# Editing a helical minibinder against a Nostocales peroxiredoxin

The target is a peroxiredoxin from Nostocales.

Target sequence: MPGEKVPELKVNILNGEDWKLSEDAFTNMKLIVFYRGLHCPLCKAYVGELDKKINEFAQLDIDIVAISGDSEEKAKLTKAKWNLQEIKIGYNHSVESMAKWGLYISEGAFPSEPSLFNEPGIFLIKSDKTLFFAGVNNAPFARPPLDDLISGIKYITTNDYPVRGTVEMSKYNMVEELITNT

Starting binder sequence: SKEEERLRKIRNLKEYYEEMQKDFDEAEKYLEERGASDDEKAELKEDRKAFEKDYEAYLEELKSQ

The two are predicted to dock like this:
Amino acid sequence: MPGEKVPELKVNILNGEDWKLSEDAFTNMKLIVFYRGLHCPLCKAYVGELDKKINEFAQLDIDIVAISGDSEEKAKLTKAKWNLQEIKIGYNHSVESMAKWGLYISEGAFPSEPSLFNEPGIFLIKSDKTLFFAGVNNAPFARPPLDDLISGIKYITTNDYPVRGTVEMSKYNMVEELITNT
Amino acid sequence: SKEEERLRKIRNLKEYYEEMQKDFDEAEKYLEERGASDDEKAELKEDRKAFEKDYEAYLEELKSQ
């Protein structure tokens, strides 16, 4: 839920130390990009653009990590084949964690795919580890345009824009009252 | 049964092929709209060809079981 603490996240980092979100100290926000994996051509295009724009995000004090459920071997191929230079790549994201993050999960139909993999999800996390923005897709297309996201982050930080979408209906209304009124 | 599972795999694979072809089309559109280099566009076309070859090989393997 927006405004609440995000689930724990622990992944391996390609050419780096293992990473835990709870232990990561950052000053503004972290952008977490869950992509489908090496097999996804739209992810190649989107993560490739993200890699090229990493300095634009850094100027806003936004750290970025792109994460998949892929093995280390596939993460190495991703870096090489997608010509990724700057972006931090997380791998070995567990199916249990995908579910806790509210990602949609698909079954692979092809030998080169993992048997289960997440569909896209983009999360902007505040330094207190609360969720500010979530974009969850059940398809690789129609992800947030990165220039719009950059502009939105500028607006958020410049104007101290409040988190939105904080109402949980089960807490807001009694279930019996909702059923009765319909 | 093994035969029902094999036929289900073939059907799923054909549906997946159609989805992947649409994904490649969208990726080409994405690269064009972002002004990607000719090398990037050519790499995507090679990725599609490799996928198509892998699909045909796997489809034939499933049919021969």

All structures and binding outcomes here were computed, and none was measured in an experiment.

## The middle of helix 1 and the start of helix 2

The first variant carried Y30R. On binder helix 1, Y30 lay against the target's A45, Y46 and E49 and hydrogen-bonded to E49. The modelled interface deteriorated sharply, and no reliable binding pose emerged. Arginine could in principle pair with E49, but its flexible chain was probably a poor substitute for a broad ring.

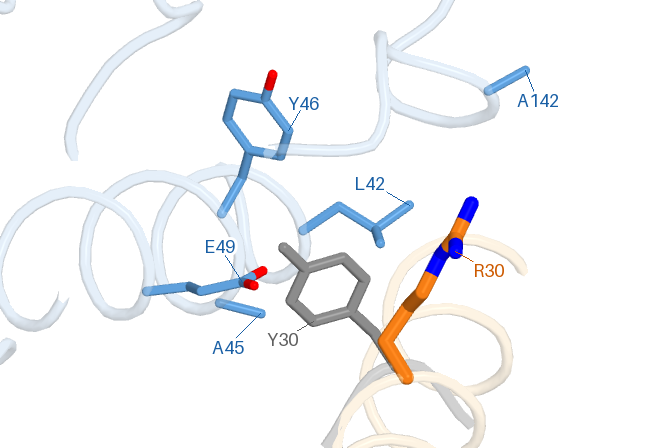
Y30R overlaid on the starting pose near target A45, Y46 and E49, with the old side chain in gray, the new one in orange and target residues in blue. Each close-up shows one of several predicted models, with close polar atoms joined by dashes; the text counts only contacts that most of the models share.

The starting design remained the incumbent and next received A27K, at an alanine that rested on the target's P41 and L42. This ranked far worse, with no dependable placement of the binder. A long, charged side chain probably could not fit where a methyl group had met these nonpolar residues.

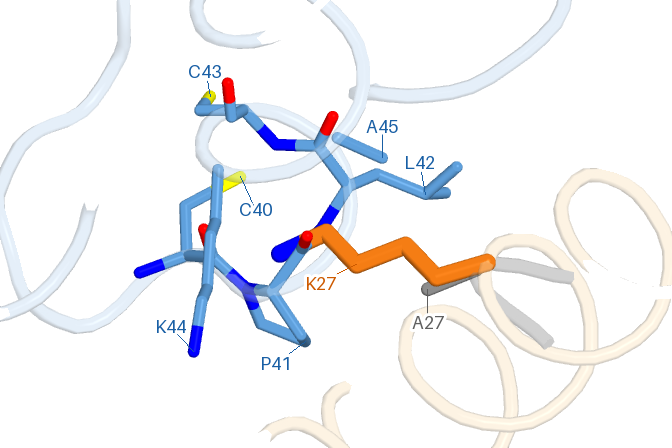
A27K overlaid on the starting pose, with target P41, L42 and their neighbors.

On binder helix 2, E40G removed a glutamate that formed a salt bridge with the target's K52. The edit was predicted to be highly damaging and left the pose uncertain. Losing the charge pair may have mattered, and glycine may also have loosened the helix.

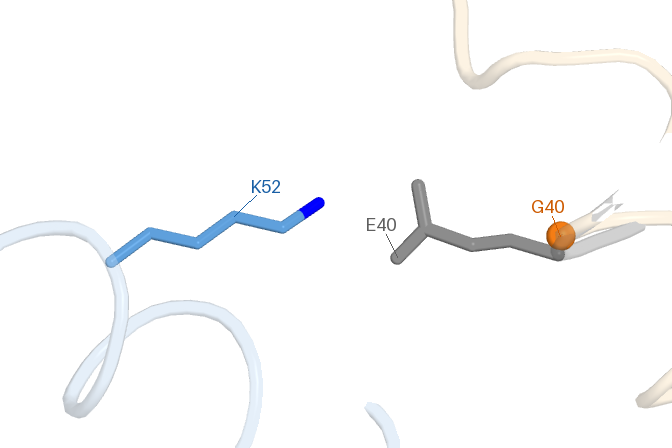
E40G overlaid on the starting pose beside target K52.

K22F replaced a helix 1 lysine that had no consistent contact with the target. The variant came out ahead in the prediction and became the incumbent. F22 settled against the target's F141, so the gain plausibly came from adding aromatic contact at a previously unused position.

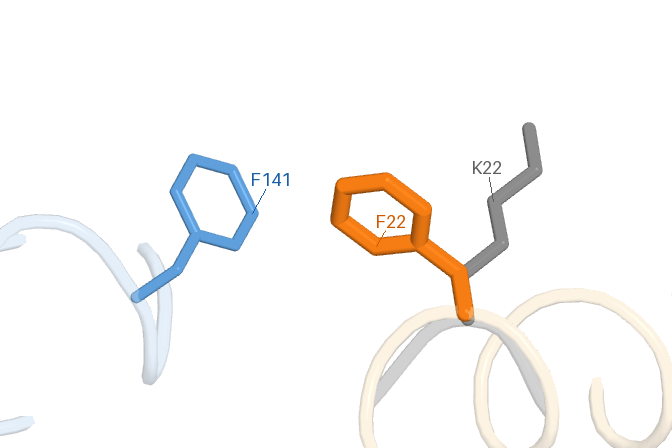
K22F with target F141.

E26V/A27I changed two adjacent binder residues, of which E26 touched the target's L42 and A27 touched both P41 and L42. Predicted binding was much weaker, and the complex could not be modelled with confidence. Both new side chains branch close to the backbone and may have crowded this spot, although the pairing left their separate effects unknown.

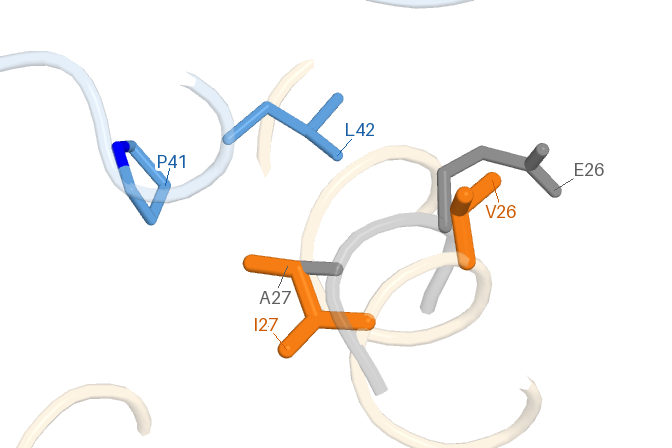
E26V/A27I with target P41 and L42.

Y30R was then tried on the incumbent carrying F22, again replacing the tyrosine that spanned the target's A45, Y46 and E49. It ranked worse and was dropped. This time a pose was obtained, in which R30 touched only A45 and formed no salt bridge with E49. That supported the inference that the ring's shape and hydroxyl suited this surface better than a positive charge did.

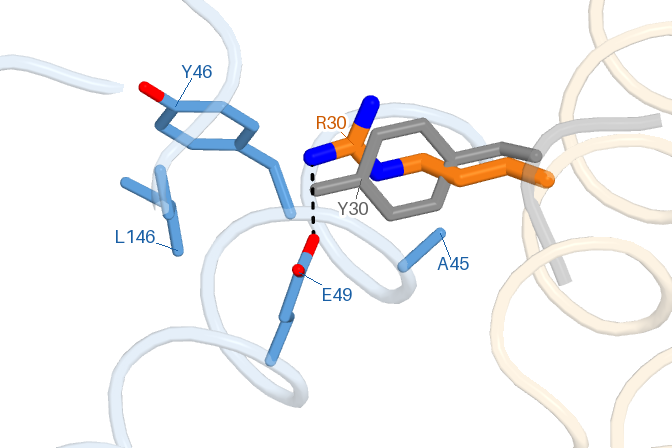
Y30R with target A45, Y46, E49 and L146.

## Helix 2 opposite target K44

E43S shortened a binder glutamate that formed a salt bridge with the target's K44. The modelled interface improved, and the edit joined F22 in the incumbent. S43 hydrogen-bonded to K44, while farther along helix 2, F51 and Y55 gained contact with the target's F110. The binder's Y58 lost its contact with F110, and its D23 lost a salt bridge to target R36. With binder D47 already paired to K44, a second acid may have been dispensable, and the smaller serine may have let the helix settle differently.

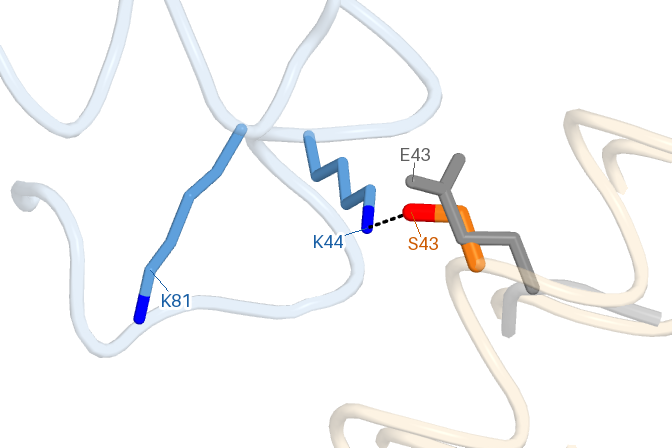
E43S with target K44 and K81.

## Around target P41, L42 and the edges of the interface

M20I/A27D altered two helix 1 residues that lay on the target's P41, with A27 also touching L42. The variant fell far behind in the prediction and had no credible pose. Burying an aspartate against nonpolar residues would be costly, which offered a likely explanation. M20I was never tested alone, so its share remained unknown.

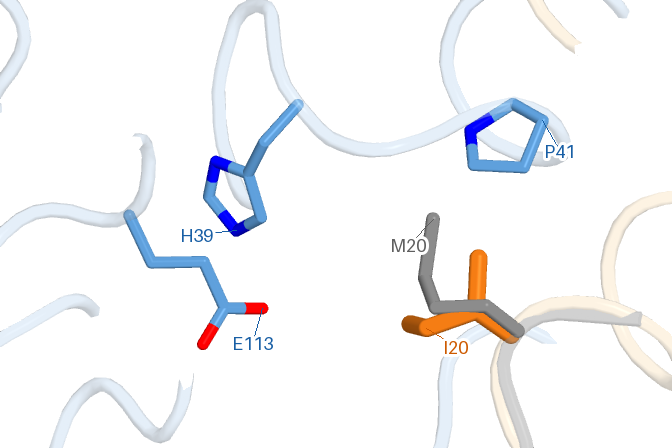
M20I overlaid on the incumbent's pose near target H39, P41 and E113.

N12L changed a helix 1 asparagine with no lasting target contact. The edit was predicted to be tolerated, leaving the ranking about level, and it was not carried forward. L12 made no stable contact either, so the added hydrophobic surface apparently had nothing to meet.

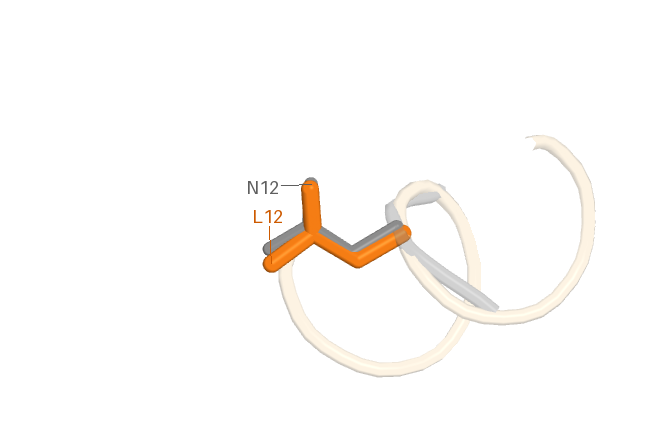
N12L, with no target residue near enough to be drawn.

E26F/E40W put aromatic rings in place of two binder glutamates, the first touching target L42 and the second paired with target K52. Predicted binding was weaker, and the incumbent stayed. F26 reached the target's L42 and F141, while W40 lay against K44, G48 and W82 without the K52 salt bridge. Elsewhere, binder F22 lost F141, D23 moved from L42 to P41 and regained R36, and Y58 replaced Y55 on F110. F26 may merely have displaced F22, and the lost charge pair may have hurt, but neither edit was isolated.

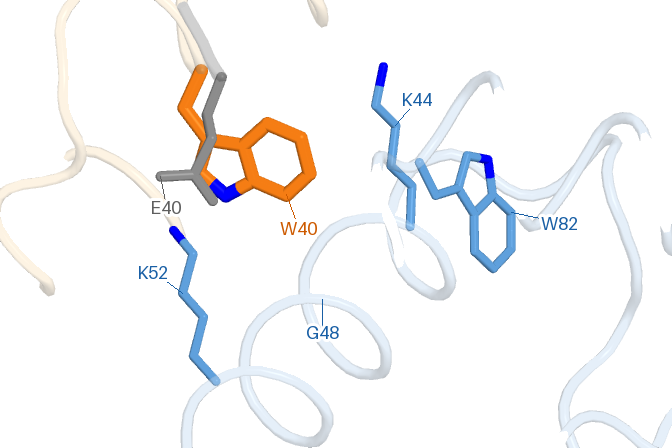
E40W with target K44, G48, K52 and W82.

F24Y added a hydroxyl to the binder ring that sat on the target's P41. The modelled interface was essentially unchanged, and the incumbent kept F24. Y24 made the same contact with P41, suggesting that the ring did the work and the hydroxyl added little.

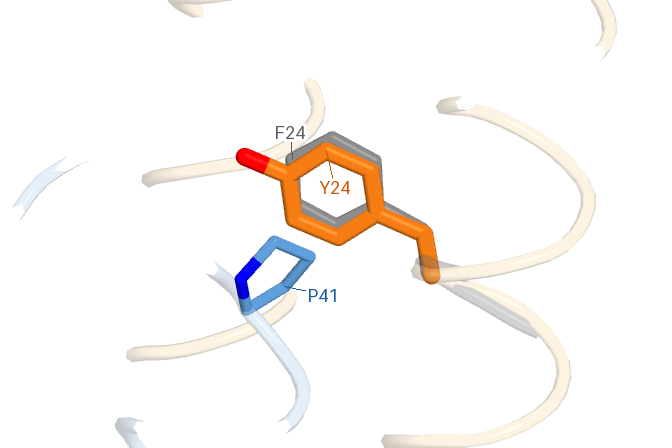
F24Y with target P41.

A27V modestly enlarged the binder alanine facing the target's P41 and L42. It ranked far worse, and no trustworthy pose was found. Valine is nonpolar, so charge alone could not explain the results at this position. Together with the lysine, isoleucine and aspartate variants, it pointed to a space with little room for more than a methyl group.

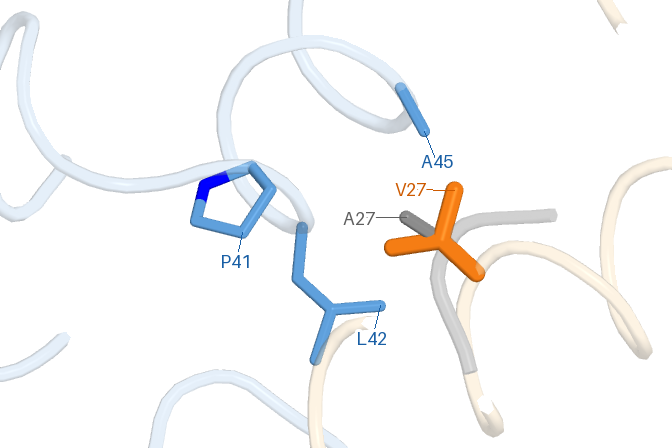
A27V overlaid on the incumbent's pose with target P41, L42 and A45.

## Helix 1 from target F110 to E49

L13A trimmed a binder leucine that leaned on the target's F110. The edit was predicted to be advantageous and entered the incumbent. A13 had no persistent target contact, but binder Y58 returned to F110 and binder E19 formed a salt bridge with target R36. Meanwhile, the binder's Y16 lost contact with A109 and its D54 with F110. Removing bulk may have let F110 sit better among the helix 2 rings, although these mixed changes did not clearly explain the gain.

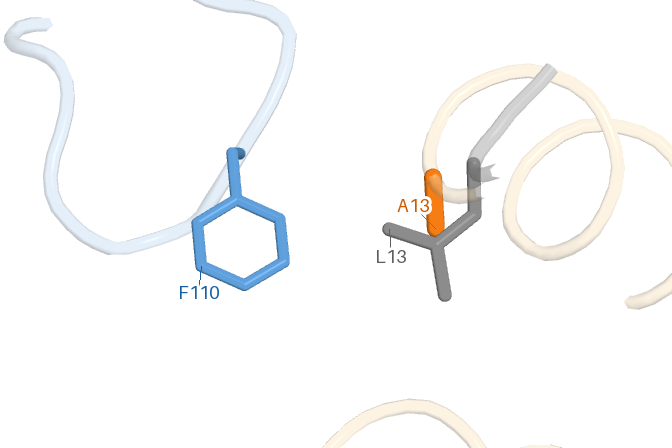
L13A with target F110.

E26P placed proline within helix 1, at the glutamate that touched the target's L42. The modelled interface deteriorated severely, leaving the binder's position unresolved. Proline lacks the backbone hydrogen that a helix uses for bonding, and it may have distorted the turn that presents the tightly fitted A27.

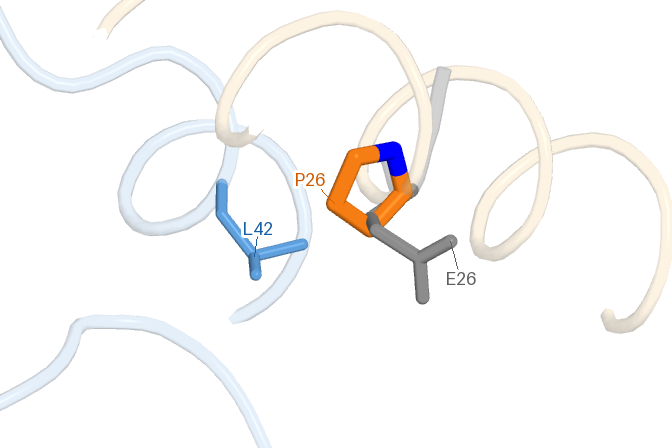
E26P with target L42.

E18P/R34I combined two helix 1 edits. E18 had no regular target contact, whereas R34 lay against the target's E49 and formed a salt bridge with it. The pair came out ahead in the prediction, and both edits were kept. P18 stayed clear of the target, and I34 still touched E49 without the charge pairing. Binder A13 came into contact with F110, and the bridge from binder E19 to target R36 disappeared. These contacts did not account for the improvement, and neither edit could be credited alone.

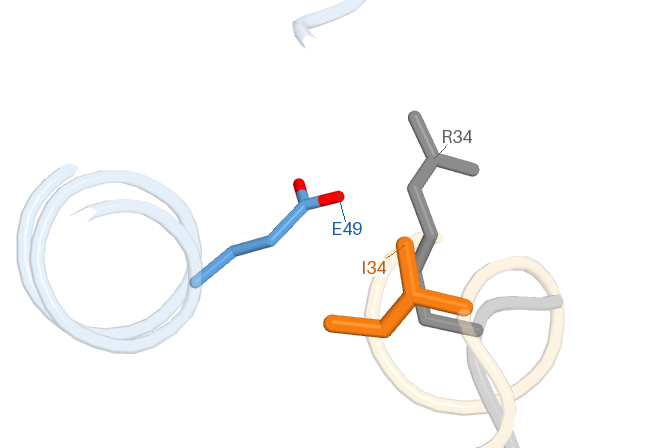
R34I with target E49.

F24S replaced the binder ring on the target's P41 with a small polar side chain. Predicted binding was far weaker, with no convincing pose, and the edit was discarded. Since tyrosine had been tolerated here, the likely cause was loss of the ring, which covered P41 and may also have supported the binder's own fold.

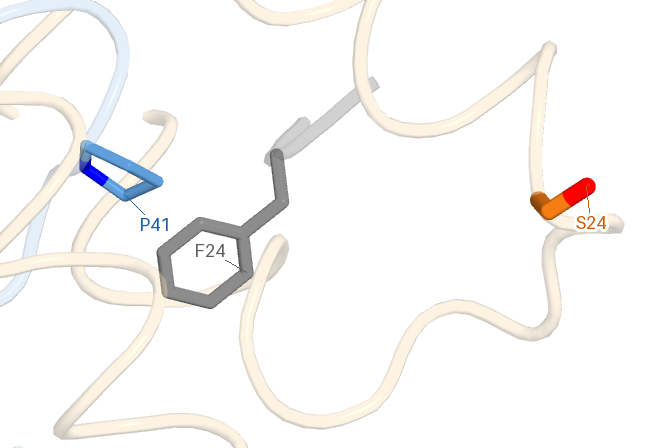
F24S overlaid on the incumbent's pose with target P41.

## What this target wants from a binder

The best design overall carried L13A/E18P/K22F/R34I/E43S. It ranked far better than the starting design, and its interface was predicted with confidence.

Final binder sequence: SKEEERLRKIRNAKEYYPEMQFDFDEAEKYLEEIGASDDEKASLKEDRKAFEKDYEAYLEELKSQ

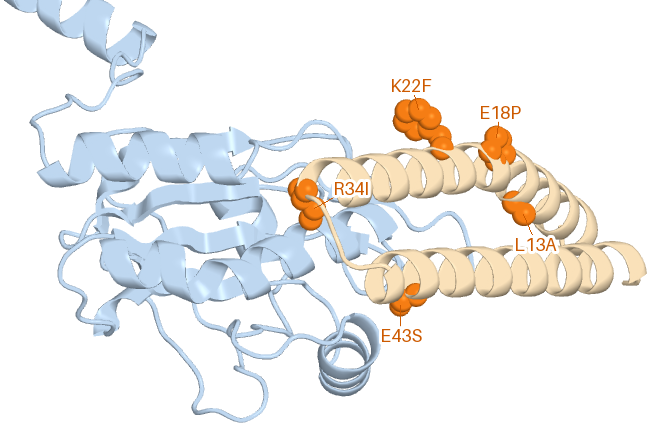
The whole final complex, with the target in pale blue, the binder in pale orange and side chains that differ from the start as orange spheres.

The predictions favored a close fit around the target's P41 and L42, which were covered by binder M20, D23, F24, E26 and A27. The preferred residues were alanine at position 27 and an aromatic at 24, either phenylalanine or tyrosine. Nearby, phenylalanine at 22 usefully reached target F141. Tyrosine was favored over arginine at 30, where it spanned target A45, Y46 and E49 and hydrogen-bonded to E49, with binder L31 and I34 alongside.

Around target F110, the best model placed the binder's aromatic Y16, F51, Y55 and Y58, with Y16 also hydrogen-bonding to target E113. Those rings were never edited, so their individual importance remained untested, but alanine was favored over leucine beside them at 13. Opposite the target's lysines, the favored arrangement had binder E40 paired with K52, and D47 plus a small polar S43 engaging K44.

The predictions argued against larger or charged side chains at 27, loss of the ring at 24 or 30, proline at 26 and glycine at 40. They also gave no reason to maximize salt bridges or hydrophobic bulk: the best design had given up charge pairs at 34 and 43, leucine at 12 brought nothing, and large rings at 26 and 40 together ranked worse.